# Substitutions in an antibody Fv against a DUF86 protein

The target was a bacterial DUF86 domain-containing protein. Its site comprised two largely helical stretches, one interrupted by a short loop, and mixed acidic side chains with nonpolar and basic ones.

Target sequence: MKHNKVYLSNILDAIDRILDYTEGISQKEFKENNMIQDAVVRNFEIIGEATKNISSDLRDENKHIPWKNMAGMRDKLIHNYMGVDLDAVWNTIHDILPSLRKDISDLLNKN

Starting antibody Fv: VH: EVTLKESGPALVKPTQTLTLTCTFSGFSLSTSAMGVGWIRQPPGKALEWLANIRRRRPNSYNPSLKNRLTISKDTSKNQVVLTMTNMDPVDTATYYCARIFYQRSDVWGQGTMVTVSS VL: DIQMTQSPSSLSASVGDRVTITCLASEDVEKFLAWYQQKPGKAPKLLIYAAKKLESGVPSRFSGSGSGTDYTLTISSLQPEDFATYYCQQLVRRSVTFGGGTKVEIK

This is the structural model for those sequences.
Amino acid sequence: MKHNKVYLSNILDAIDRILDYTEGISQKEFKENNMIQDAVVRNFEIIGEATKNISSDLRDENKHIPWKNMAGMRDKLIHNYMGVDLDAVWNTIHDILPSLRKDISDLLNKN
Amino acid sequence: EVTLKESGPALVKPTQTLTLTCTFSGFSLSTSAMGVGWIRQPPGKALEWLANIRRRRPNSYNPSLKNRLTISKDTSKNQVVLTMTNMDPVDTATYYCARIFYQRSDVWGQGTMVTVSS
Amino acid sequence: DIQMTQSPSSLSASVGDRVTITCLASEDVEKFLAWYQQKPGKAPKLLIYAAKKLESGVPSRFSGSGSGTDYTLTISSLQPEDFATYYCQQLVRRSVTFGGGTKVEIK
Repeated sequence: MKHNKVYLSNILDAIDRILDYTEGISQKEFKENNMIQDAVVRNFEIIGEATKNISSDLRDENKHIPWKNMAGMRDKLIHNYMGVDLDAVWNTIHDILPSLRKDISDLLNKN
Repeated sequence: EVTLKESGPALVKPTQTLTLTCTFSGFSLSTSAMGVGWIRQPPGKALEWLANIRRRRPNSYNPSLKNRLTISKDTSKNQVVLTMTNMDPVDTATYYCARIFYQRSDVWGQGTMVTVSS
Repeated sequence: DIQMTQSPSSLSASVGDRVTITCLASEDVEKFLAWYQQKPGKAPKLLIYAAKKLESGVPSRFSGSGSGTDYTLTISSLQPEDFATYYCQQLVRRSVTFGGGTKVEIK
């Protein structure tokens, strides 16, 4: 429980950093800026690592949250021989992160 | 629960400077991707964006009003302040502050009516 | 500056009707588009963000679609409480532009 709160807070902070870094830029601008790309990828790695430390009890109580996908998020977005899949990263930022942030924030406020 | 509330004068004379304060709770500008924006609506007319402020990004302003607007924040007080110079009767409107989360204004204050008249 | 043209400016419809409102941007807004509902005397309420994502607590009869410059809000079965003015809004390049609004009247 106390350990879960730390990891949930780390996840929430990382989501917020990704959304902050990409606010107000276009997809074209994102694909042209290696520094923003690297910062975003770093924070997806933080999400993945923090998720691996969330207790199985909390994950089982909240199956609507895609814990497995979150834990493997770096591997999903980065191909060893292809590099970073920038379209997949962009789509994850805009299609997934806003609703995921809400779910994590709700969990953090309950616990 | 996230709330925002606008405060300021209900009546302003032409040429004076309007200062509005947005006091909010339930989120922080010091630690998140959240922002605060100001939007106005003249009676019976469409919504018009004025300015946005965020933690790390430069403030952004409606280009047609940029020379008249200043937005600032006091994160320790959970307040955002909008200043608009050289008020004119056409600036009569309801003024709203709203939380900006990512690409939308997801929580709005109730608005405050400001009348600009001699 | 991105211009948002919203149509129609007003419409009348019966309870149960399918209502469609369109928003045309002067340039590609990359799905950074939101829809708001505003009832008389009240602040706007967010319905849709990212062109198609439904805000929490918003009835499923509301849906958004579109890409590029052309976006649509659909109310699949109009209810009496849907009497309101609807606004689209873009936020793609640190500026914000609202459409002119669509007033929906229930008969």

Numbering runs sequentially along each chain, following no antibody scheme. Antibody residues are marked heavy or light; all others belong to the target. Every structure and outcome here was computed, and none was measured in a laboratory. Each mutant was made from, and compared with, the best design so far, called the working design.

## Light Arg93→Gly

Light Arg93, in CDR-L3, grazed Gly24. Next to the starting design, the glycine mutant was predicted to bind worse, and it had no reliable pose. So faint a contact hardly explained this; lost charge or a more flexible loop may have mattered.

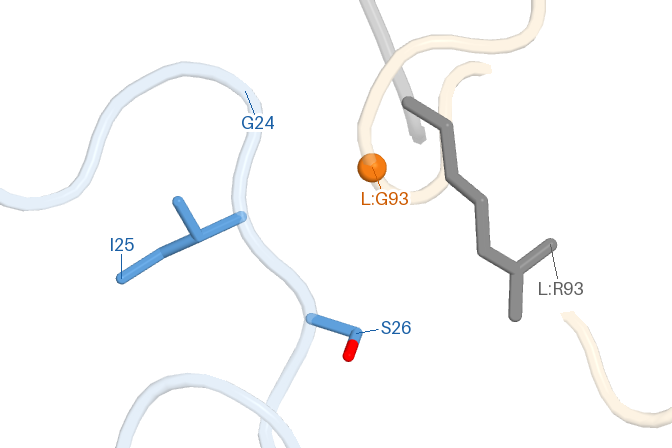
Light Arg93→Gly near Gly24, Ile25 and Ser26, with the old side chain gray, the new orange and the target blue. Here and below, any dashes link polar atoms that lie close in one sampled model; the text follows the consensus of the predictions, so the two can differ.

## Heavy Gln103→Arg

Heavy Gln103, in CDR-H3, had no lasting contact with the target. Arginine left the modelled hold tighter and entered the working design.

It hydrogen-bonded to the backbone of Thr22 and Ile25, probably because its long side chain brought donors within reach of carbonyl oxygens. This apparently outweighed losses elsewhere, including the salt bridge from heavy Arg56 to Asp20.

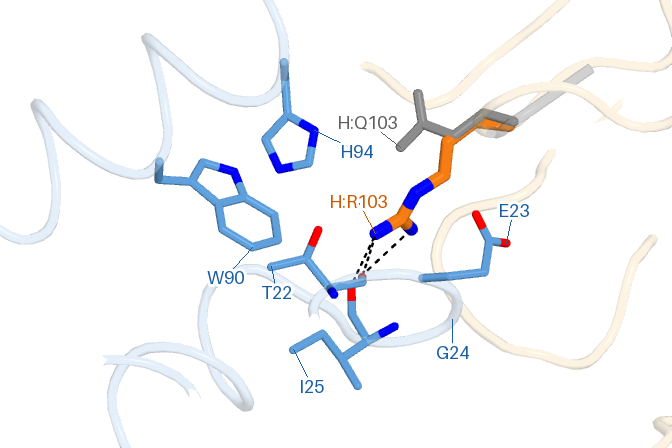
Heavy Gln103→Arg near Thr22, Glu23 and Ile25.

## Heavy Arg54→Asp + heavy Phe101→Pro

Heavy Arg54, in CDR-H2, formed a salt bridge with Glu23, while heavy Phe101, in CDR-H3, lay against target Leu19, Pro98 and Arg101. With aspartate and proline substituted, predicted affinity worsened.

The aspartate only brushed Glu23, and the proline kept no stable contact. Charge repulsion and lost nonpolar packing were both plausible causes.

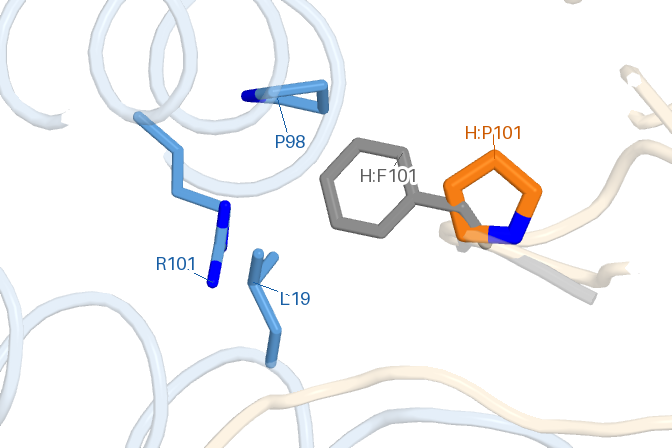
Heavy Phe101→Pro near target Leu19, Pro98 and Arg101.

## Heavy Arg103→Glu

Heavy Arg103 bonded to the backbone of Thr22 and Ile25. Beside the working design, the glutamate mutant was predicted to bind far worse, and it could not be placed with confidence. A carboxylate cannot donate hydrogen bonds to carbonyls, and the acidic site may have repelled it.

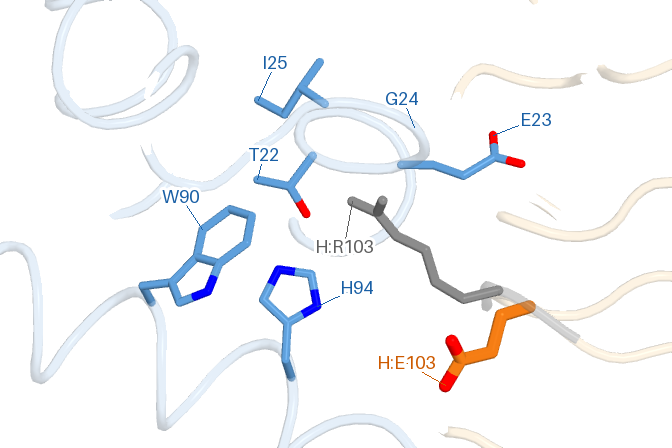
Heavy Arg103→Glu near Thr22, Glu23 and Ile25.

## Heavy Arg56→Glu + light Glu30→Leu

Heavy Arg56 skimmed Asp20. Light Glu30, in CDR-L1, rested on Ser26 and Gln27 and hydrogen-bonded to the latter's backbone. Glutamate and leucine left the computed hold far looser.

No dependable pose emerged. An acid near Asp20, the loss of a hydrogen-bond acceptor, or both could have been responsible.

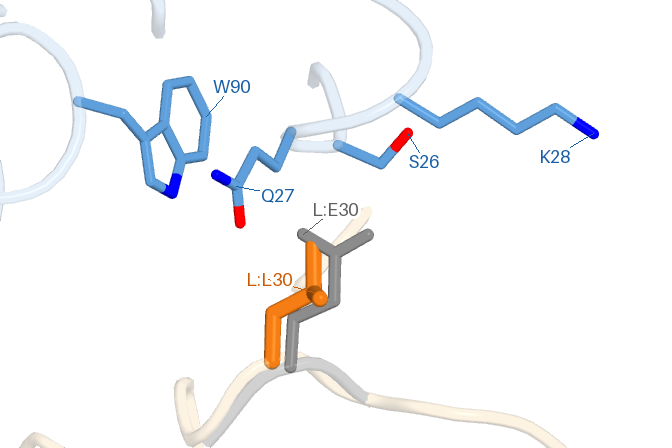
Light Glu30→Leu, laid onto the earlier design's pose, near Ser26, Gln27 and Lys28.

## Heavy Arg56→Asn

Heavy Arg56, still in marginal contact with Asp20, became asparagine. Predicted affinity was roughly maintained, and the working design stayed unchanged.

Asparagine touched Asp20 just as lightly, although heavy Arg57 lost its bond to the Glu23 backbone. The charge at heavy position 56 seemed to contribute little at this stage.

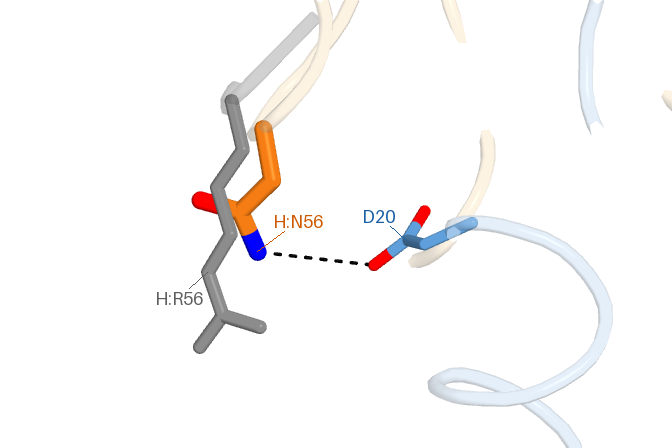
Heavy Arg56→Asn beside Asp20.

## Light Glu30→Leu + light Arg94→Ser

Light Glu30 engaged Ser26 and Gln27, and light Arg94, in CDR-L3, lay against Gly24. Compared with the working design, the double mutant was expected to bind far worse.

Its pose was uncertain. Leucine's inability to accept a backbone hydrogen bond was again a possible cause, though the substitution was not isolated.

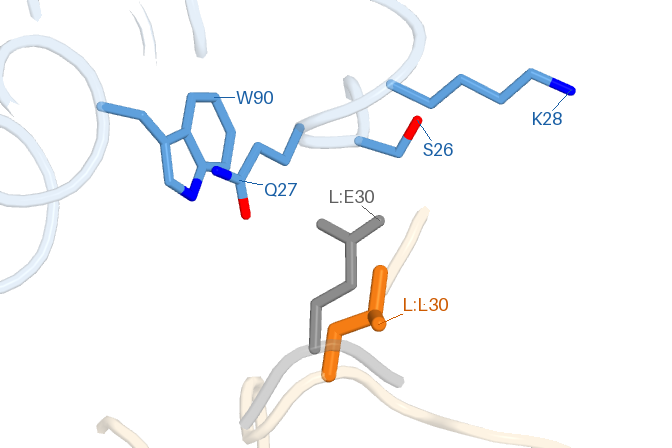
Light Glu30→Leu near Ser26, Gln27 and Lys28.

## Heavy Thr31→Ala

Heavy Thr31, in CDR-H1, scarcely reached target Asp16 and Arg101. Alanine left the modelled hold about as it was and was not retained.

It grazed only target Arg101. Hydrogen bonds appeared from heavy Ser32 to Asp16 and from light Glu30 to the Lys28 backbone, while some CDR-H3 packing and the bond from light Lys53 to Asp95 disappeared. These shifts may have cancelled.

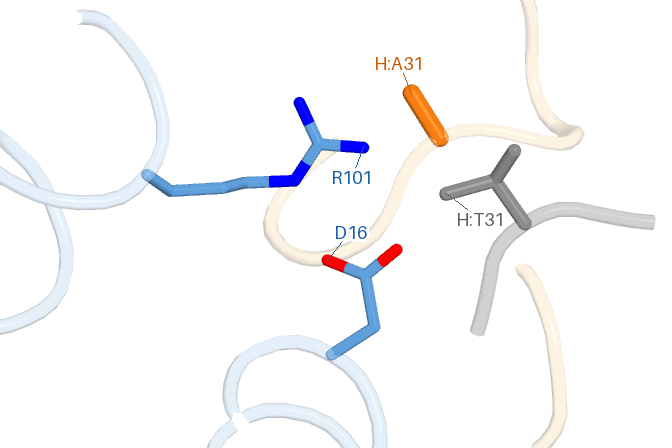
Heavy Thr31→Ala near target Asp16 and Arg101.

## Heavy Tyr102→Asp

Heavy Tyr102, in CDR-H3, covered Leu19, His94 and Pro98 and hydrogen-bonded to His94. With aspartate, predicted affinity improved, and this mutant became the working design.

Aspartate kept the His94 bond and the Pro98 contact. Heavy Ala33 gained a backbone hydrogen bond to Asp16, and heavy Arg55 and Arg56 settled against Asp20, although light Lys53 lost its Asp95 bond. The smaller side chain may have let the heavy chain seat more closely.

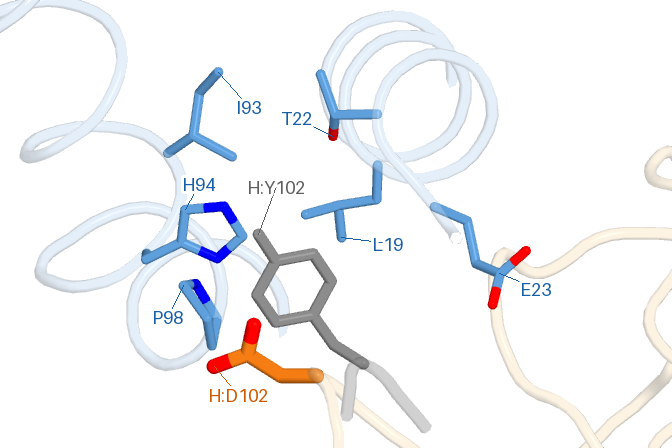
Heavy Tyr102→Asp near Leu19, His94 and Pro98.

## Heavy Arg54→Ala + light Arg93→Gln

Heavy Arg54 paired with Glu23, while light Arg93 brushed Gly24, Ser26 and Glu29. Next to the working design, this mutant was predicted to bind far worse.

Alanine made no persistent contact, and glutamine remained peripheral. Heavy Asp102 also lost its His94 bond, and heavy Arg55 its packing against Asp20. The missing Glu23 salt bridge seemed the likelier cause, but either substitution could have contributed.

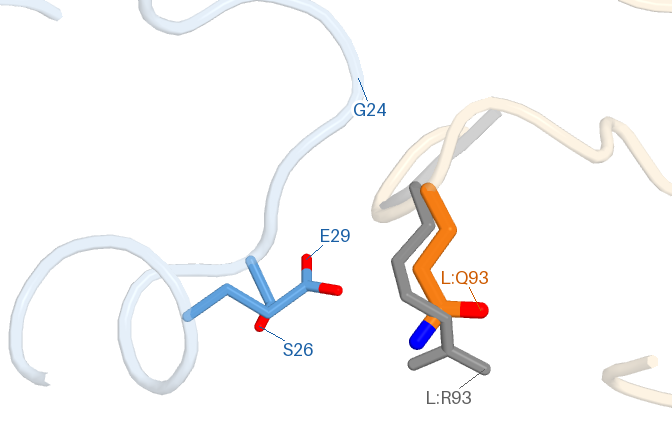
Light Arg93→Gln near Gly24, Ser26 and Glu29.

## Heavy Arg54→Asn + light Glu30→Gln

Heavy Arg54 bridged to Glu23, and light Glu30 now bonded to the backbone of both Gln27 and Lys28. The amide replacements left the computed hold far looser, with no trustworthy pose. Polarity apparently could not stand in for charge or reach at one or both positions.

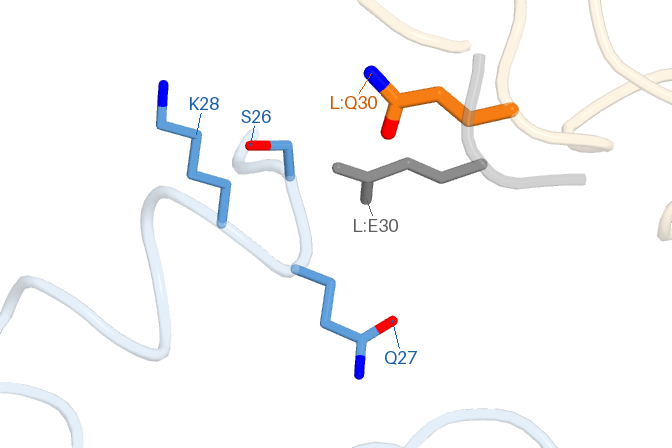
Light Glu30→Gln near Ser26, Gln27 and Lys28.

## Heavy Ser32→Tyr + light Arg93→Thr

Heavy Ser32 lay at the fringe of target Asp16 and Arg101, and light Arg93 at that of Gly24, Ser26 and Glu29. With tyrosine and threonine, predicted affinity fell.

Tyrosine spread across Asp16, Arg17 and Asp20, while threonine grazed Gly24. Heavy Ala33 lost its Asp16 bond and heavy Arg55 its Asp20 salt bridge, suggesting that the ring displaced more useful interactions.

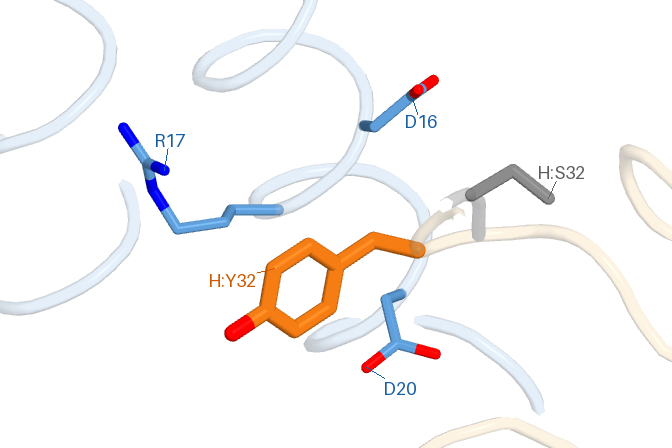
Heavy Ser32→Tyr near Asp16, Arg17 and Asp20, with the old binder laid onto the new pose.

## Light Arg94→Thr + light Ser95→Leu

Light Arg94 rested on Gly24, and light Ser95 had no regular target partner. Against the working design, the mutant was predicted to bind better, and both substitutions were carried forward.

Threonine still met Gly24, and leucine made no steady contact, so the contacts did not explain the gain.

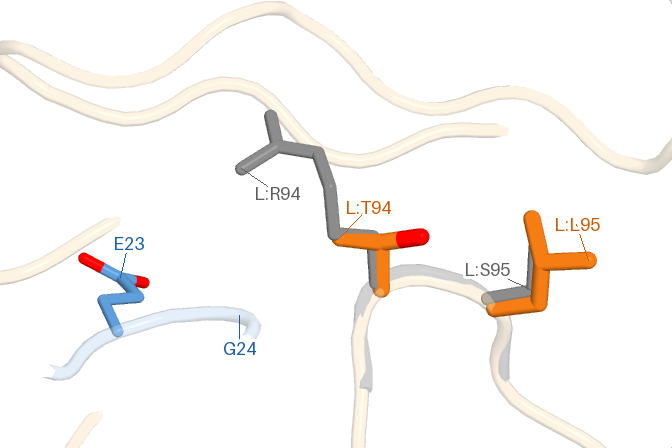
Light Arg94→Thr + light Ser95→Leu near Glu23 and Gly24.

## Heavy Arg54→Tyr + light Glu30→His

Heavy Arg54 held Glu23, and light Glu30 the backbone of Gln27 and Lys28. Tyrosine and histidine left the modelled hold far looser.

The pose was unresolved. Presumably the rings could not reproduce one or both of the interactions made by the charged side chains.

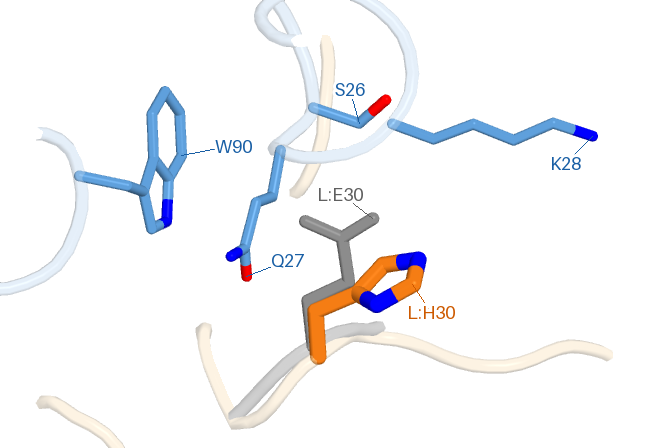
Light Glu30→His, laid onto the earlier design's pose, near Ser26, Gln27 and Lys28.

## Heavy Phe101→Arg + heavy Asp102→Asn

Heavy Phe101 pressed against target Leu19, Pro98 and Arg101; heavy Asp102 bonded to His94 and touched Pro98. After both substitutions, predicted affinity worsened.

The arginine found no stable partner, and asparagine kept Pro98 but lost the His94 bond. Heavy Ala33 also parted from Asp16. Lost packing and lost hydrogen bonding may each have played a part.

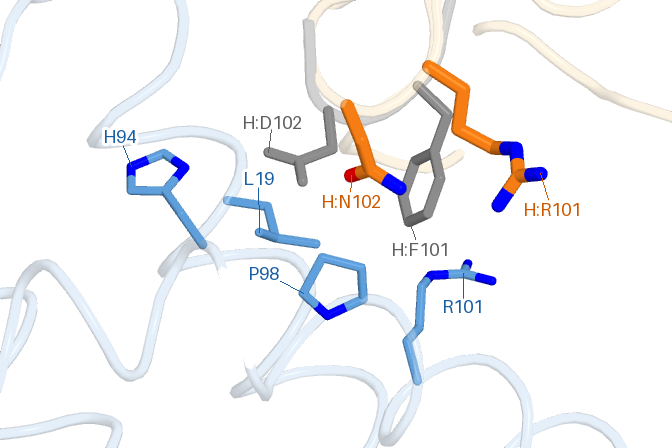
Heavy Phe101→Arg + heavy Asp102→Asn near target Leu19, His94, Pro98 and Arg101.

## Heavy Arg55→Tyr + heavy Arg56→Tyr

By now, both of these CDR-H2 arginines formed salt bridges with Asp20. Beside the working design, the tyrosine mutant was expected to bind worse.

Heavy Tyr55 only skimmed Asp20, and heavy Tyr56 leaned on Tyr21. A new salt bridge from heavy Arg103 to Glu23 apparently did not compensate for the lost ion pairs.

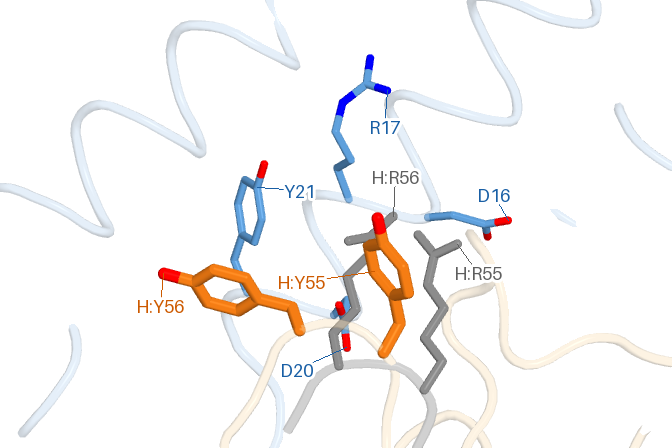
Heavy Arg55→Tyr + heavy Arg56→Tyr near Asp20 and Tyr21.

## Light Phe32→His

Light Phe32, in CDR-L1, nestled against Trp90 and His94. Histidine left the predicted hold far looser.

It kept His94 but lost Trp90, and heavy Ala33 lost its contacts with Asp16. The smaller, more polar ring was probably a poor partner for tryptophan.

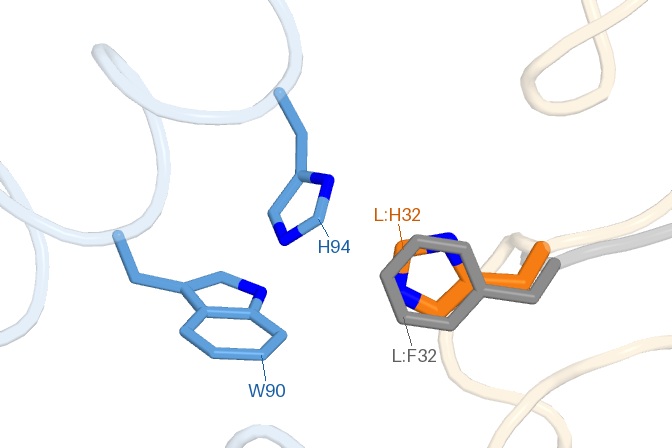
Light Phe32→His near Trp90 and His94.

## The resulting design

The best design combined heavy Tyr102→Asp + heavy Gln103→Arg + light Arg94→Thr + light Ser95→Leu. It was predicted to bind far better than the start, with moderate confidence in its interface.

Final sequence: VH: EVTLKESGPALVKPTQTLTLTCTFSGFSLSTSAMGVGWIRQPPGKALEWLANIRRRRPNSYNPSLKNRLTISKDTSKNQVVLTMTNMDPVDTATYYCARIFDRRSDVWGQGTMVTVSS VL: DIQMTQSPSSLSASVGDRVTITCLASEDVEKFLAWYQQKPGKAPKLLIYAAKKLESGVPSRFSGSGSGTDYTLTISSLQPEDFATYYCQQLVRTLVTFGGGTKVEIK

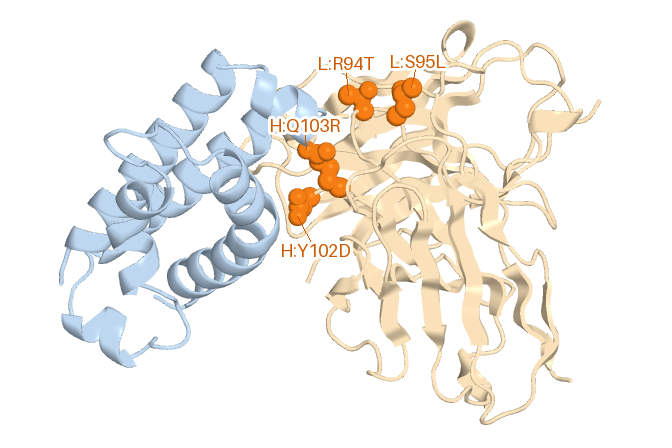
The final complex, with the target pale blue, the antibody pale orange and the substituted side chains as orange spheres.

## What the predictions favored

Single substitutions gave the clearest lessons. The predictions favored arginine at heavy 103 for the backbone of Thr22 and Ile25, aspartate over tyrosine at heavy 102 beside His94, and phenylalanine at light 32 against Trp90. They disfavored an acid at heavy 103, histidine at light 32 and glycine at light 93.

Paired substitutions, less conclusively, supported keeping heavy Arg54 opposite Glu23, positive charge at heavy 55 or 56 opposite Asp20, nonpolar heavy Phe101 against Leu19 and Pro98, and the light Glu30 carboxylate at the backbone of Gln27 and Lys28. Light Thr94 and Leu95 were favored together, for unclear reasons. The changes to avoid appeared to be those that stripped the charges facing Glu23, Asp20 and the Gln27 backbone, or added bulk, as at heavy 32, at the expense of existing polar contacts.